Engineer: The target is a DUF7674 domain-containing protein from Chitinophaga arvensicola, or possibly one domain of it, and the binder is an 80-residue minibinder.

Target sequence: MPFHKRDIEAPDFSVHEMMGLLLDAVVKAHQQTDHARLTQYYAFAAWCLRQRDKKLWNAAGVSFYEHLGNYEETRSALHLWVDKDVYLQISSLLERMMEPSAFKILDNTFLAKT

Starting binder: MRRLSPEDERLKERLRSIVRRYAETGDAEEAAERLREAFREYGRRGLRVLRDLLRELKEIMDEEIVVDFFLLAYLVLSEA

The two are predicted to dock like this:
């Protein structure tokens, strides 16, 4: 998927804002161990990624998934909450944001999944 | 700031009422049903009105409520 960076003046900016709010809510839900909200939030992000509407799948990629490596709570739990098929679609976004050795450990965890 | 049509303003007021009740009760099933009713009546205009409401709600409501509400609204629109 040819993801592109957010542009504040782009017509899809409000979708990017929503994804940023979702990211903040996911981080908070991890801190609170709120698995019901985590299930709902990660399912929504995956649904956006599957849509034909580029505005949705691009915003889910660059404004939500790309940043999941930036927080200890999400980084350490990614393999539990993000399905392997989703990970394979967005792994290059994580690689760009993460320290190389940390990304390698994450990638190995996902490659070991069945 | 762009102006909404009178129909869009009525939808926005209806959506605001739905989110306020959701914030008070936590009843996601009721909120989803009221959203289905509103969007059935107004059709595809719902996405424009939702985006306008997002800018307002993020200034006055808890982040979790805003996210939960927009998740419900997007899911309802995807059903249509």
């Amino acid at each position: 998927m040819p993801f592109h960076k957010r542009d504040i003046e782009a017509p899809d900016f409000s979708v990017h804002e929503m994804m940023g709010l979702l990211l903040d809510a996911v981080v908070k839900a991890h801190q609170q161990t709120d698995h019901a909200r985590l299930t709902q939030y990660y399912a929504f992000a995956a649904w956006c990624l599957r849509q034909r509407d580029k505005k949705l799948w691009n915003a889910a990629g660059v404004s939500f998934y790309e940043h999941l490596g930036n927080y200890e709570e999400t980084r350490s739990a990614l393999h539990l909450w993000v399905d392997k098929d989703v990970y394979l679609q967005i792994s290059s976004l994580l690689e760009r944001m993460m320290e190389p050795s940390a990304f390698k450990i994450l990638d190995n965890t996902f490659l070991a999944k069945t | 700031m762009r102006r909404l049509s009178p129909e869009d303003e009525r939808l926005k007021e209806r959506l605001r009422s739905i989110v306020r009740r959701y914030a008070e009760t936590g009843d996601a099933e009721e909120a989803a049903e009221r959203l289905r009713e509103a969007f059935r009546e107004y059709g595809r205009r719902g996405l424009r009105v939702l985006r306008d409401l997002l800018r307002e709600l993020k200034e006055i409501m808890d982040e979790e409520i805003v996210v939960d509400f927009f998740l419900l609204a997007y899911l309802v629109l995807s059903e249509a």

What is the site like?

Analyst: It is mostly helical. The target offers nonpolar and aromatic side chains, including Met18, Leu21, Leu22, Tyr41, Phe44 and Trp47, along with charged ones such as Lys28 and Arg37. Phe13 and Asp53 lie in loops. All structures and binding outcomes here are computed estimates, and none has been measured.

Engineer: Does Leu71Phe, in the binder's fourth helix, make it a weaker binder?

Analyst: Yes, it is predicted to be weaker. Neither the starting design nor this variant docks in a reliable position, so the cost of the larger, aromatic side chain can't be traced to a contact.

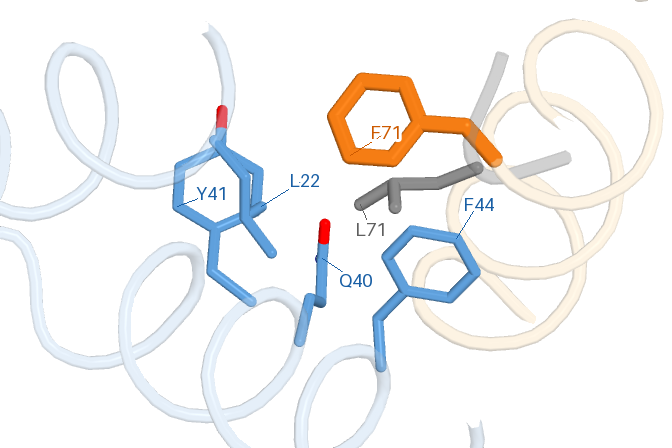
Leu71Phe near target Leu22, Tyr41 and Phe44, with the old side chain gray, the new one orange and target residues blue. Throughout, dashed lines are the polar contacts of just the one model drawn; the text follows the consensus of the predictions, so the two can differ.

Engineer: Classify the effect of Val67Trp, on the same helix: enhancing, neutral or detrimental?

Analyst: Detrimental, by prediction. A small branched side chain becomes a very bulky one, but the binder's placement is uncertain with either, so the reason stays open.

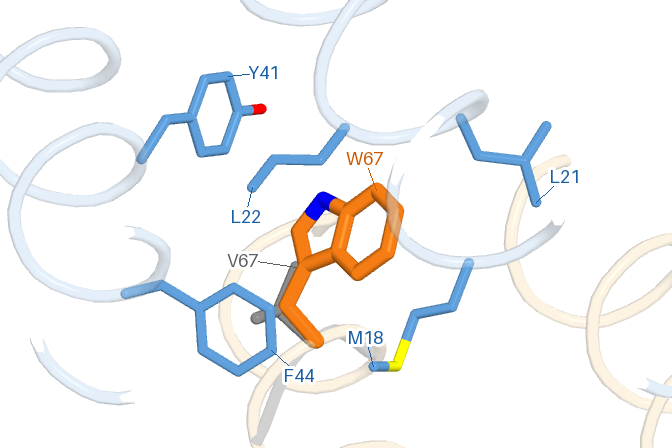
Val67Trp near target Leu21, Leu22 and Tyr41, with the old binder laid onto the new pose.

Engineer: Which direction does binding move with Val67Met?

Analyst: Downward, in the prediction. Methionine is slimmer and more flexible than tryptophan, yet it too falls behind valine, again with no trustworthy contacts to explain why.

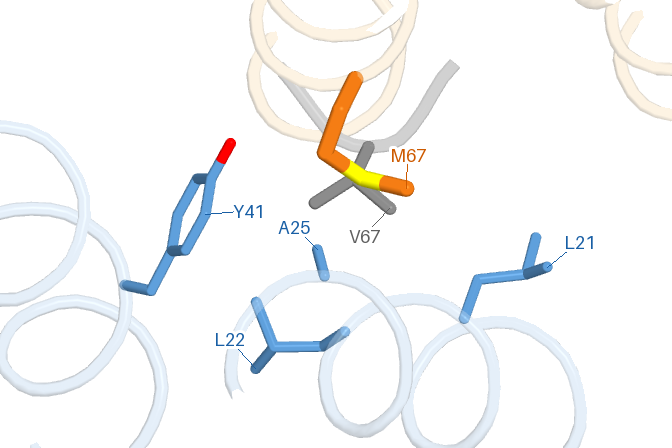
Val67Met with target Leu21, Leu22, Ala25 and Tyr41.

Engineer: Imagine a binder that differs only by Tyr74Trp, also in the fourth helix. How does its affinity compare?

Analyst: Expected affinity is roughly unchanged. One aromatic replaces another, and the docking remains unsettled. The starting sequence stays the best design so far.

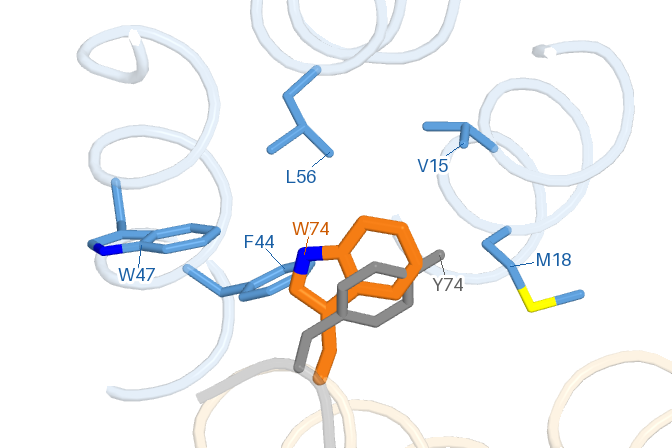
Tyr74Trp with target Met18, Phe44, Trp47 and Leu56.

Engineer: Claim: Lys58Asn, in the third helix, gives a better binder. Agree or disagree?

Analyst: Disagree; it is predicted to bind worse. Asparagine is shorter, uncharged and less suited to a helix than lysine, but without a dependable pose I can't tell which difference matters.

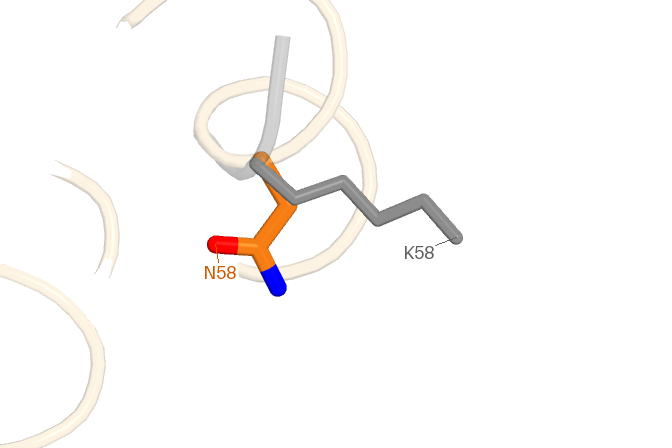
Lys58Asn, with the old binder laid onto the new pose and no target residue close enough to draw.

Engineer: How does Glu63Leu, in the fourth helix, alter the interaction?

Analyst: The predicted interaction is greatly enhanced. The binder now takes a well-defined position, with its Leu63 against the target's Leu21, Asp24 and Ala25. Glutamate there would put a negative charge beside Asp24 and against nonpolar surface, so leucine probably both removes a repulsion and adds hydrophobic packing. This becomes the best design so far.

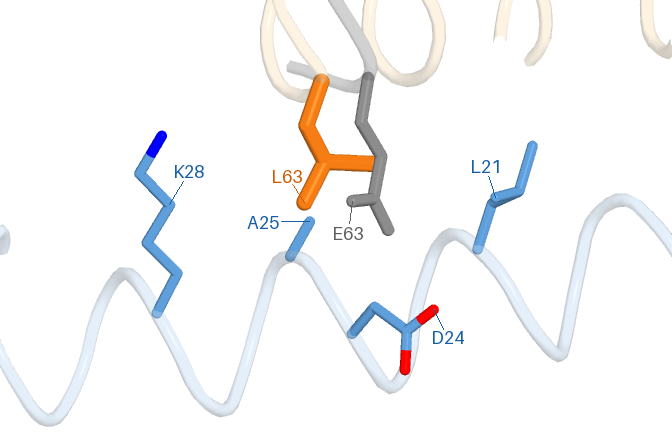
Glu63Leu with target Leu21, Asp24, Ala25 and Lys28.

Engineer: With that kept, does Arg51Leu in the third helix weaken binding?

Analyst: Not weaker; stronger, in fact, as modelled. Both side chains rest on the target's Phe13, and leucine may simply be a better partner for that nonpolar ring. The gain comes even though the binder's Leu71 loses touch with target Leu22. Leu51 is carried forward alongside Leu63.

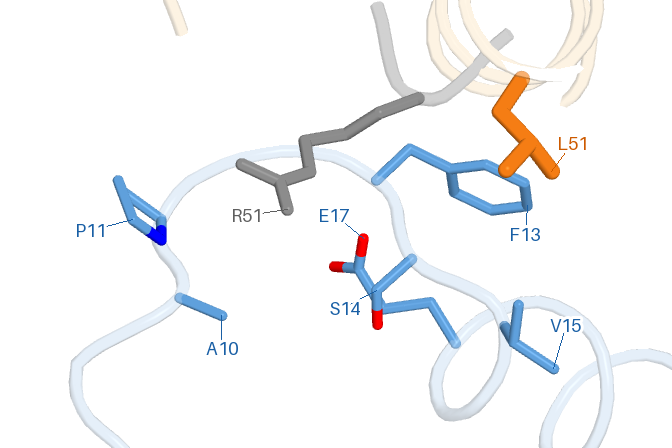
Arg51Leu with target Phe13, Ser14, Val15 and Glu17.

Engineer: How would you classify Leu51Lys?

Analyst: Detrimental to predicted affinity. Lysine still meets target Phe13, and elsewhere the binder's Leu71 regains target Leu22 while its Tyr74 picks up target Met18. Added contacts evidently don't guarantee a better design. Both arginine and lysine trail leucine, which suggests this spot prefers a nonpolar side chain to a long, positive one. Leu51 stays.

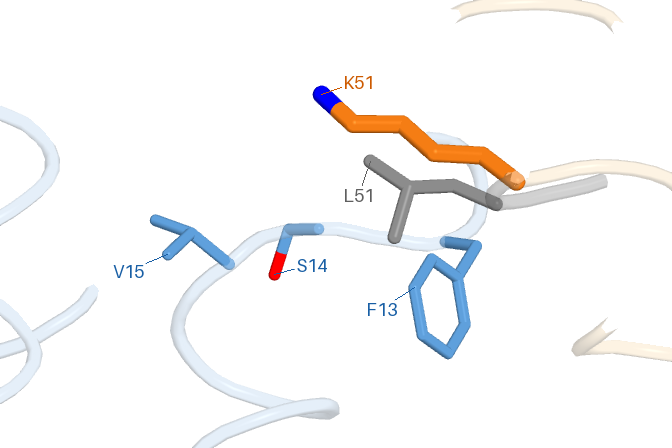
Leu51Lys with target Phe13, Ser14 and Val15.

Engineer: Which way does binding move with Val67Leu?

Analyst: Sharply downward, the prediction says. The binder's Val67 nestles among the target's Leu21, Leu22, Ala25 and Tyr41, and with leucine the binder no longer docks reliably. Leucine is just one carbon larger but branches farther from the backbone, so I infer a tight pocket. That would also fit the earlier results for methionine and tryptophan.

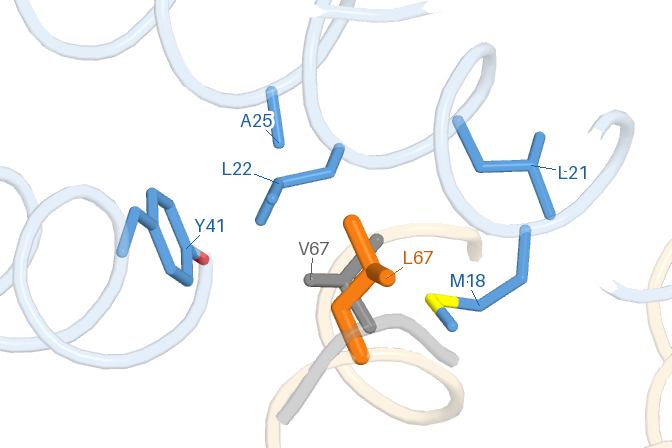
Val67Leu with target Leu21, Leu22, Ala25 and Tyr41.

Engineer: Imagine the best design so far with only Leu71Ile added. How does it compare?

Analyst: It has much higher predicted affinity. Both residues lie against the target's Tyr41 and Phe44, so the contacts alone don't explain the gain. Isoleucine is the same size as leucine but branches next to the backbone, and that shape may sit better against the rings. Phenylalanine's earlier setback, though in an uncertain pose, also suggests fit matters more than bulk. Ile71 joins Leu51 and Leu63 in the best design so far.

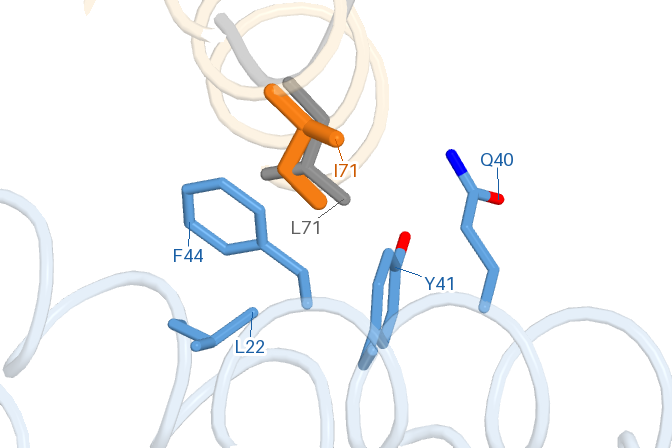
Leu71Ile with target Leu22, Gln40, Tyr41 and Phe44.

Engineer: Claim: Val66Ala, in the fourth helix, improves on that design. Do you agree?

Analyst: I disagree; it is expected to bind far worse. The binder's Val66 only grazes target Met18 and Leu21, and alanine makes no lasting contact. So light a touch hardly accounts for so large a drop. Valine may also support the binder's own packing or shield the neighbouring interface from water.

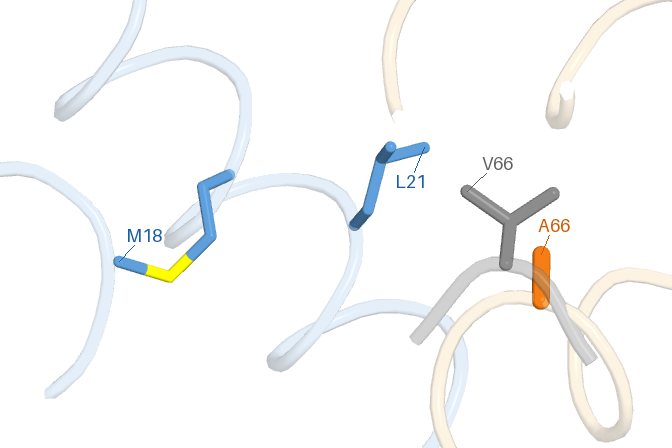
Val66Ala with target Met18 and Leu21.

Engineer: What does Lys58Arg do to the interaction?

Analyst: It leaves the predicted interaction essentially unaltered. Either residue lies along the target's Phe13 and Leu21, presumably using the hydrocarbon stretch of its long side chain. The shorter asparagine could offer less of that, which may bear on its earlier result. Lys58 is retained.

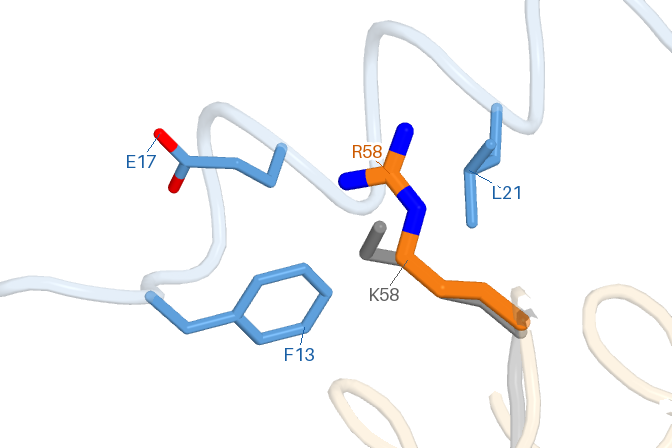
Lys58Arg with target Phe13, Glu17 and Leu21.

Engineer: Could you tell me whether Leu75Ala, in the fourth helix, makes a weaker binder?

Analyst: Yes, a weaker one in the prediction. The binder's Leu75 covers target Phe44 and Trp47, and alanine keeps no steady hold on either. The third helix is affected too: binder Leu51 loses target Phe13 and Ser14, and binder Lys58 loses Phe13. A new salt bridge from binder Arg55 to target Glu17 doesn't make up the difference. Leu75 seems to help seat the whole binder, and it stays.

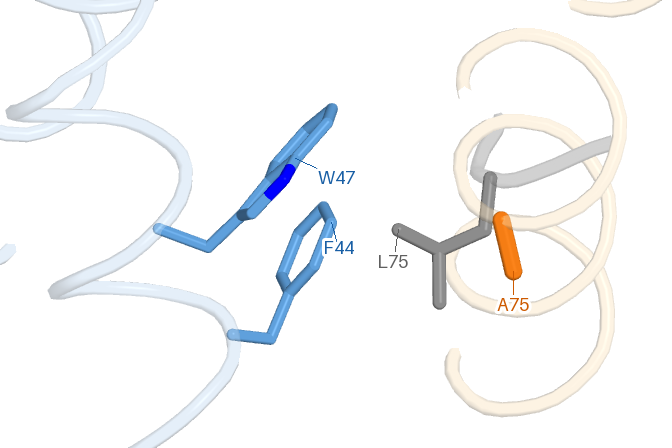
Leu75Ala with target Phe44 and Trp47.

Engineer: Take Val67Trp again, now on the best design so far. Enhancing, neutral or detrimental?

Analyst: Strongly detrimental, as computed. Valine's packing with target Leu21, Leu22, Ala25 and Tyr41 gives way to an uncertain pose. Every larger residue tried here fares worse, which points to a pocket with little room to spare.

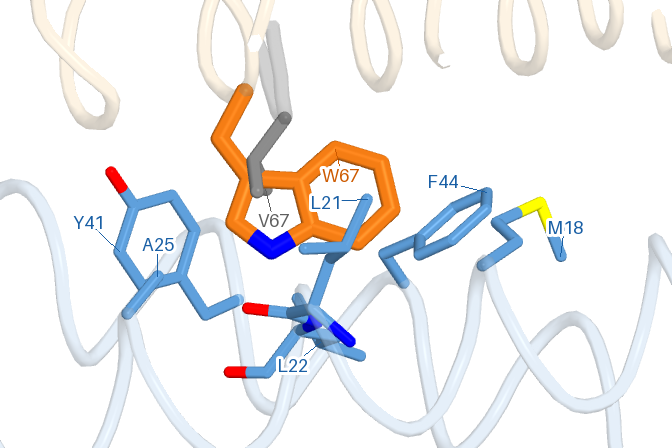
Val67Trp with target Leu21, Leu22, Ala25, Tyr41 and Phe44.

Engineer: Where does binding go with Arg44Lys, in the third helix?

Analyst: Nowhere much; the prediction stays about flat. The binder's Arg44 forms a salt bridge with target Asp53, while lysine finds no consistent partner. That bridge apparently contributes little, as is common for ion pairs exposed to water. Arg44 remains.

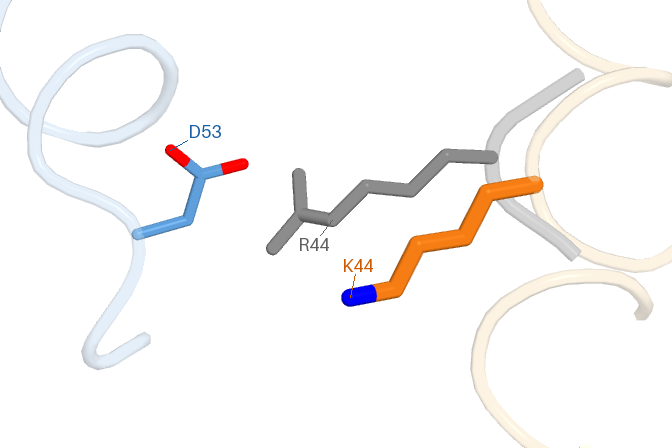
Arg44Lys with target Asp53.

Engineer: Suppose the only difference is Glu64Met, in the fourth helix. How does affinity compare?

Analyst: Predicted affinity is lower. The binder's Glu64 lies against target Lys28 and Arg37, forming a salt bridge with Lys28. Methionine touches both and reaches Ala25 and Ala29 as well, but cannot pair with a charge. The pose shifts, and binder Leu51, Arg55 and Lys58 all leave target Phe13. Glutamate probably helps hold the binder in register beside these positive residues, so it is kept.

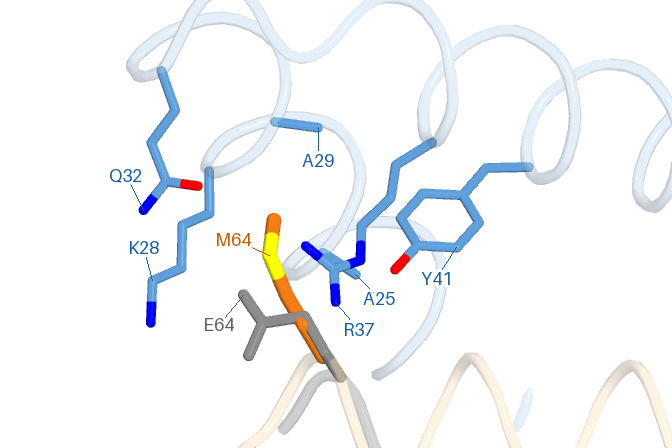
Glu64Met with target Ala25, Lys28, Ala29 and Arg37.

Engineer: Claim: Leu54Asp, in the third helix, beats the best design so far. Agree or disagree?

Analyst: Disagree; its modelled binding is far worse. The binder's Leu54 presses against target Met18, which aspartate only brushes. Binder Leu51, Arg55 and Lys58 again lose target Phe13, although Arg55 gains a salt bridge to target Glu17. A short, charged side chain likely suits this greasy spot poorly, and aspartate may also destabilize the helix.

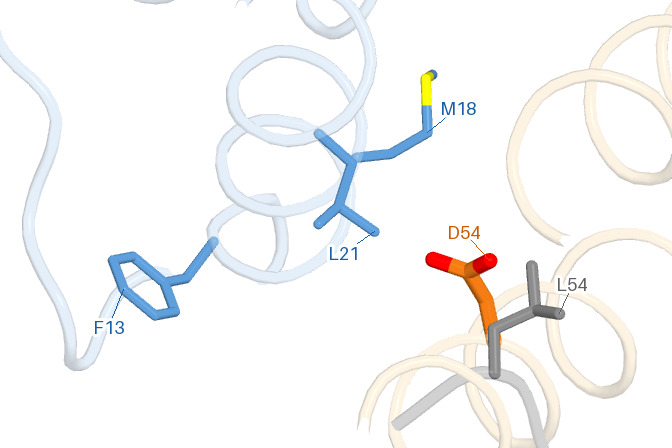
Leu54Asp with target Phe13, Met18 and Leu21.

Engineer: Which design is best overall?

Analyst: The one carrying Arg51Leu/Glu63Leu/Leu71Ile. It is predicted to bind far better than the starting design, and its interface is modelled with confidence.

Final binder: MRRLSPEDERLKERLRSIVRRYAETGDAEEAAERLREAFREYGRRGLRVLLDLLRELKEIMDLEIVVDFFILAYLVLSEA

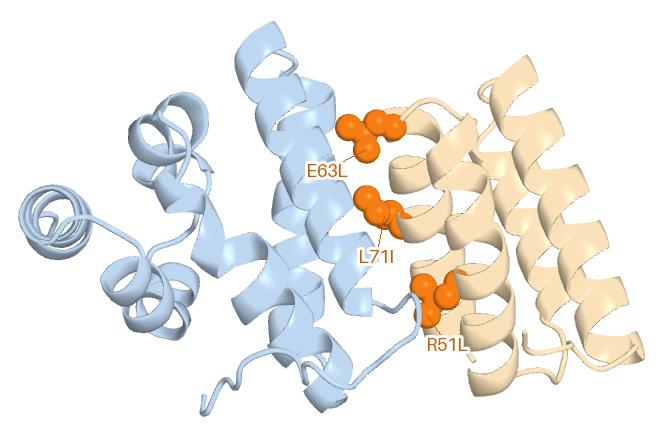
The final complex, with the target pale blue, the binder pale orange and the side chains that differ from the start as orange spheres.

Engineer: So what does this target want from a binder?

Analyst: The predictions favor a closely fitted, mostly nonpolar face across two helices. On the binder's fourth helix, that means leucine at 63 against target Leu21 and Ala25, compact valine at 67 in the neighbouring pocket, isoleucine at 71 against target Tyr41 and Phe44, and leucine at 75 over target Phe44 and Trp47. Valine is also preferred to alanine at 66. Binder Phe70 meets target Met18 and Phe44, though no trial tests it, and binder Tyr74 meets target Trp47 and Leu56.

On the third helix, the predictions favor leucines at 51 and 54, covering target Phe13 and Met18, and a long side chain, lysine or arginine, at 58. Charge looks useful where binder Glu64 pairs with target Lys28. The binder's untested Asp68 also forms a salt bridge with target Arg37 and a hydrogen bond with target Tyr41, while the bridge from binder Arg44 seems dispensable.

The things to avoid are extra bulk at 67, trimming 66 or 75 to alanine, removing the acid at 64, and placing charge on nonpolar surface, as with arginine or lysine at 51, aspartate at 54 or glutamate at 63.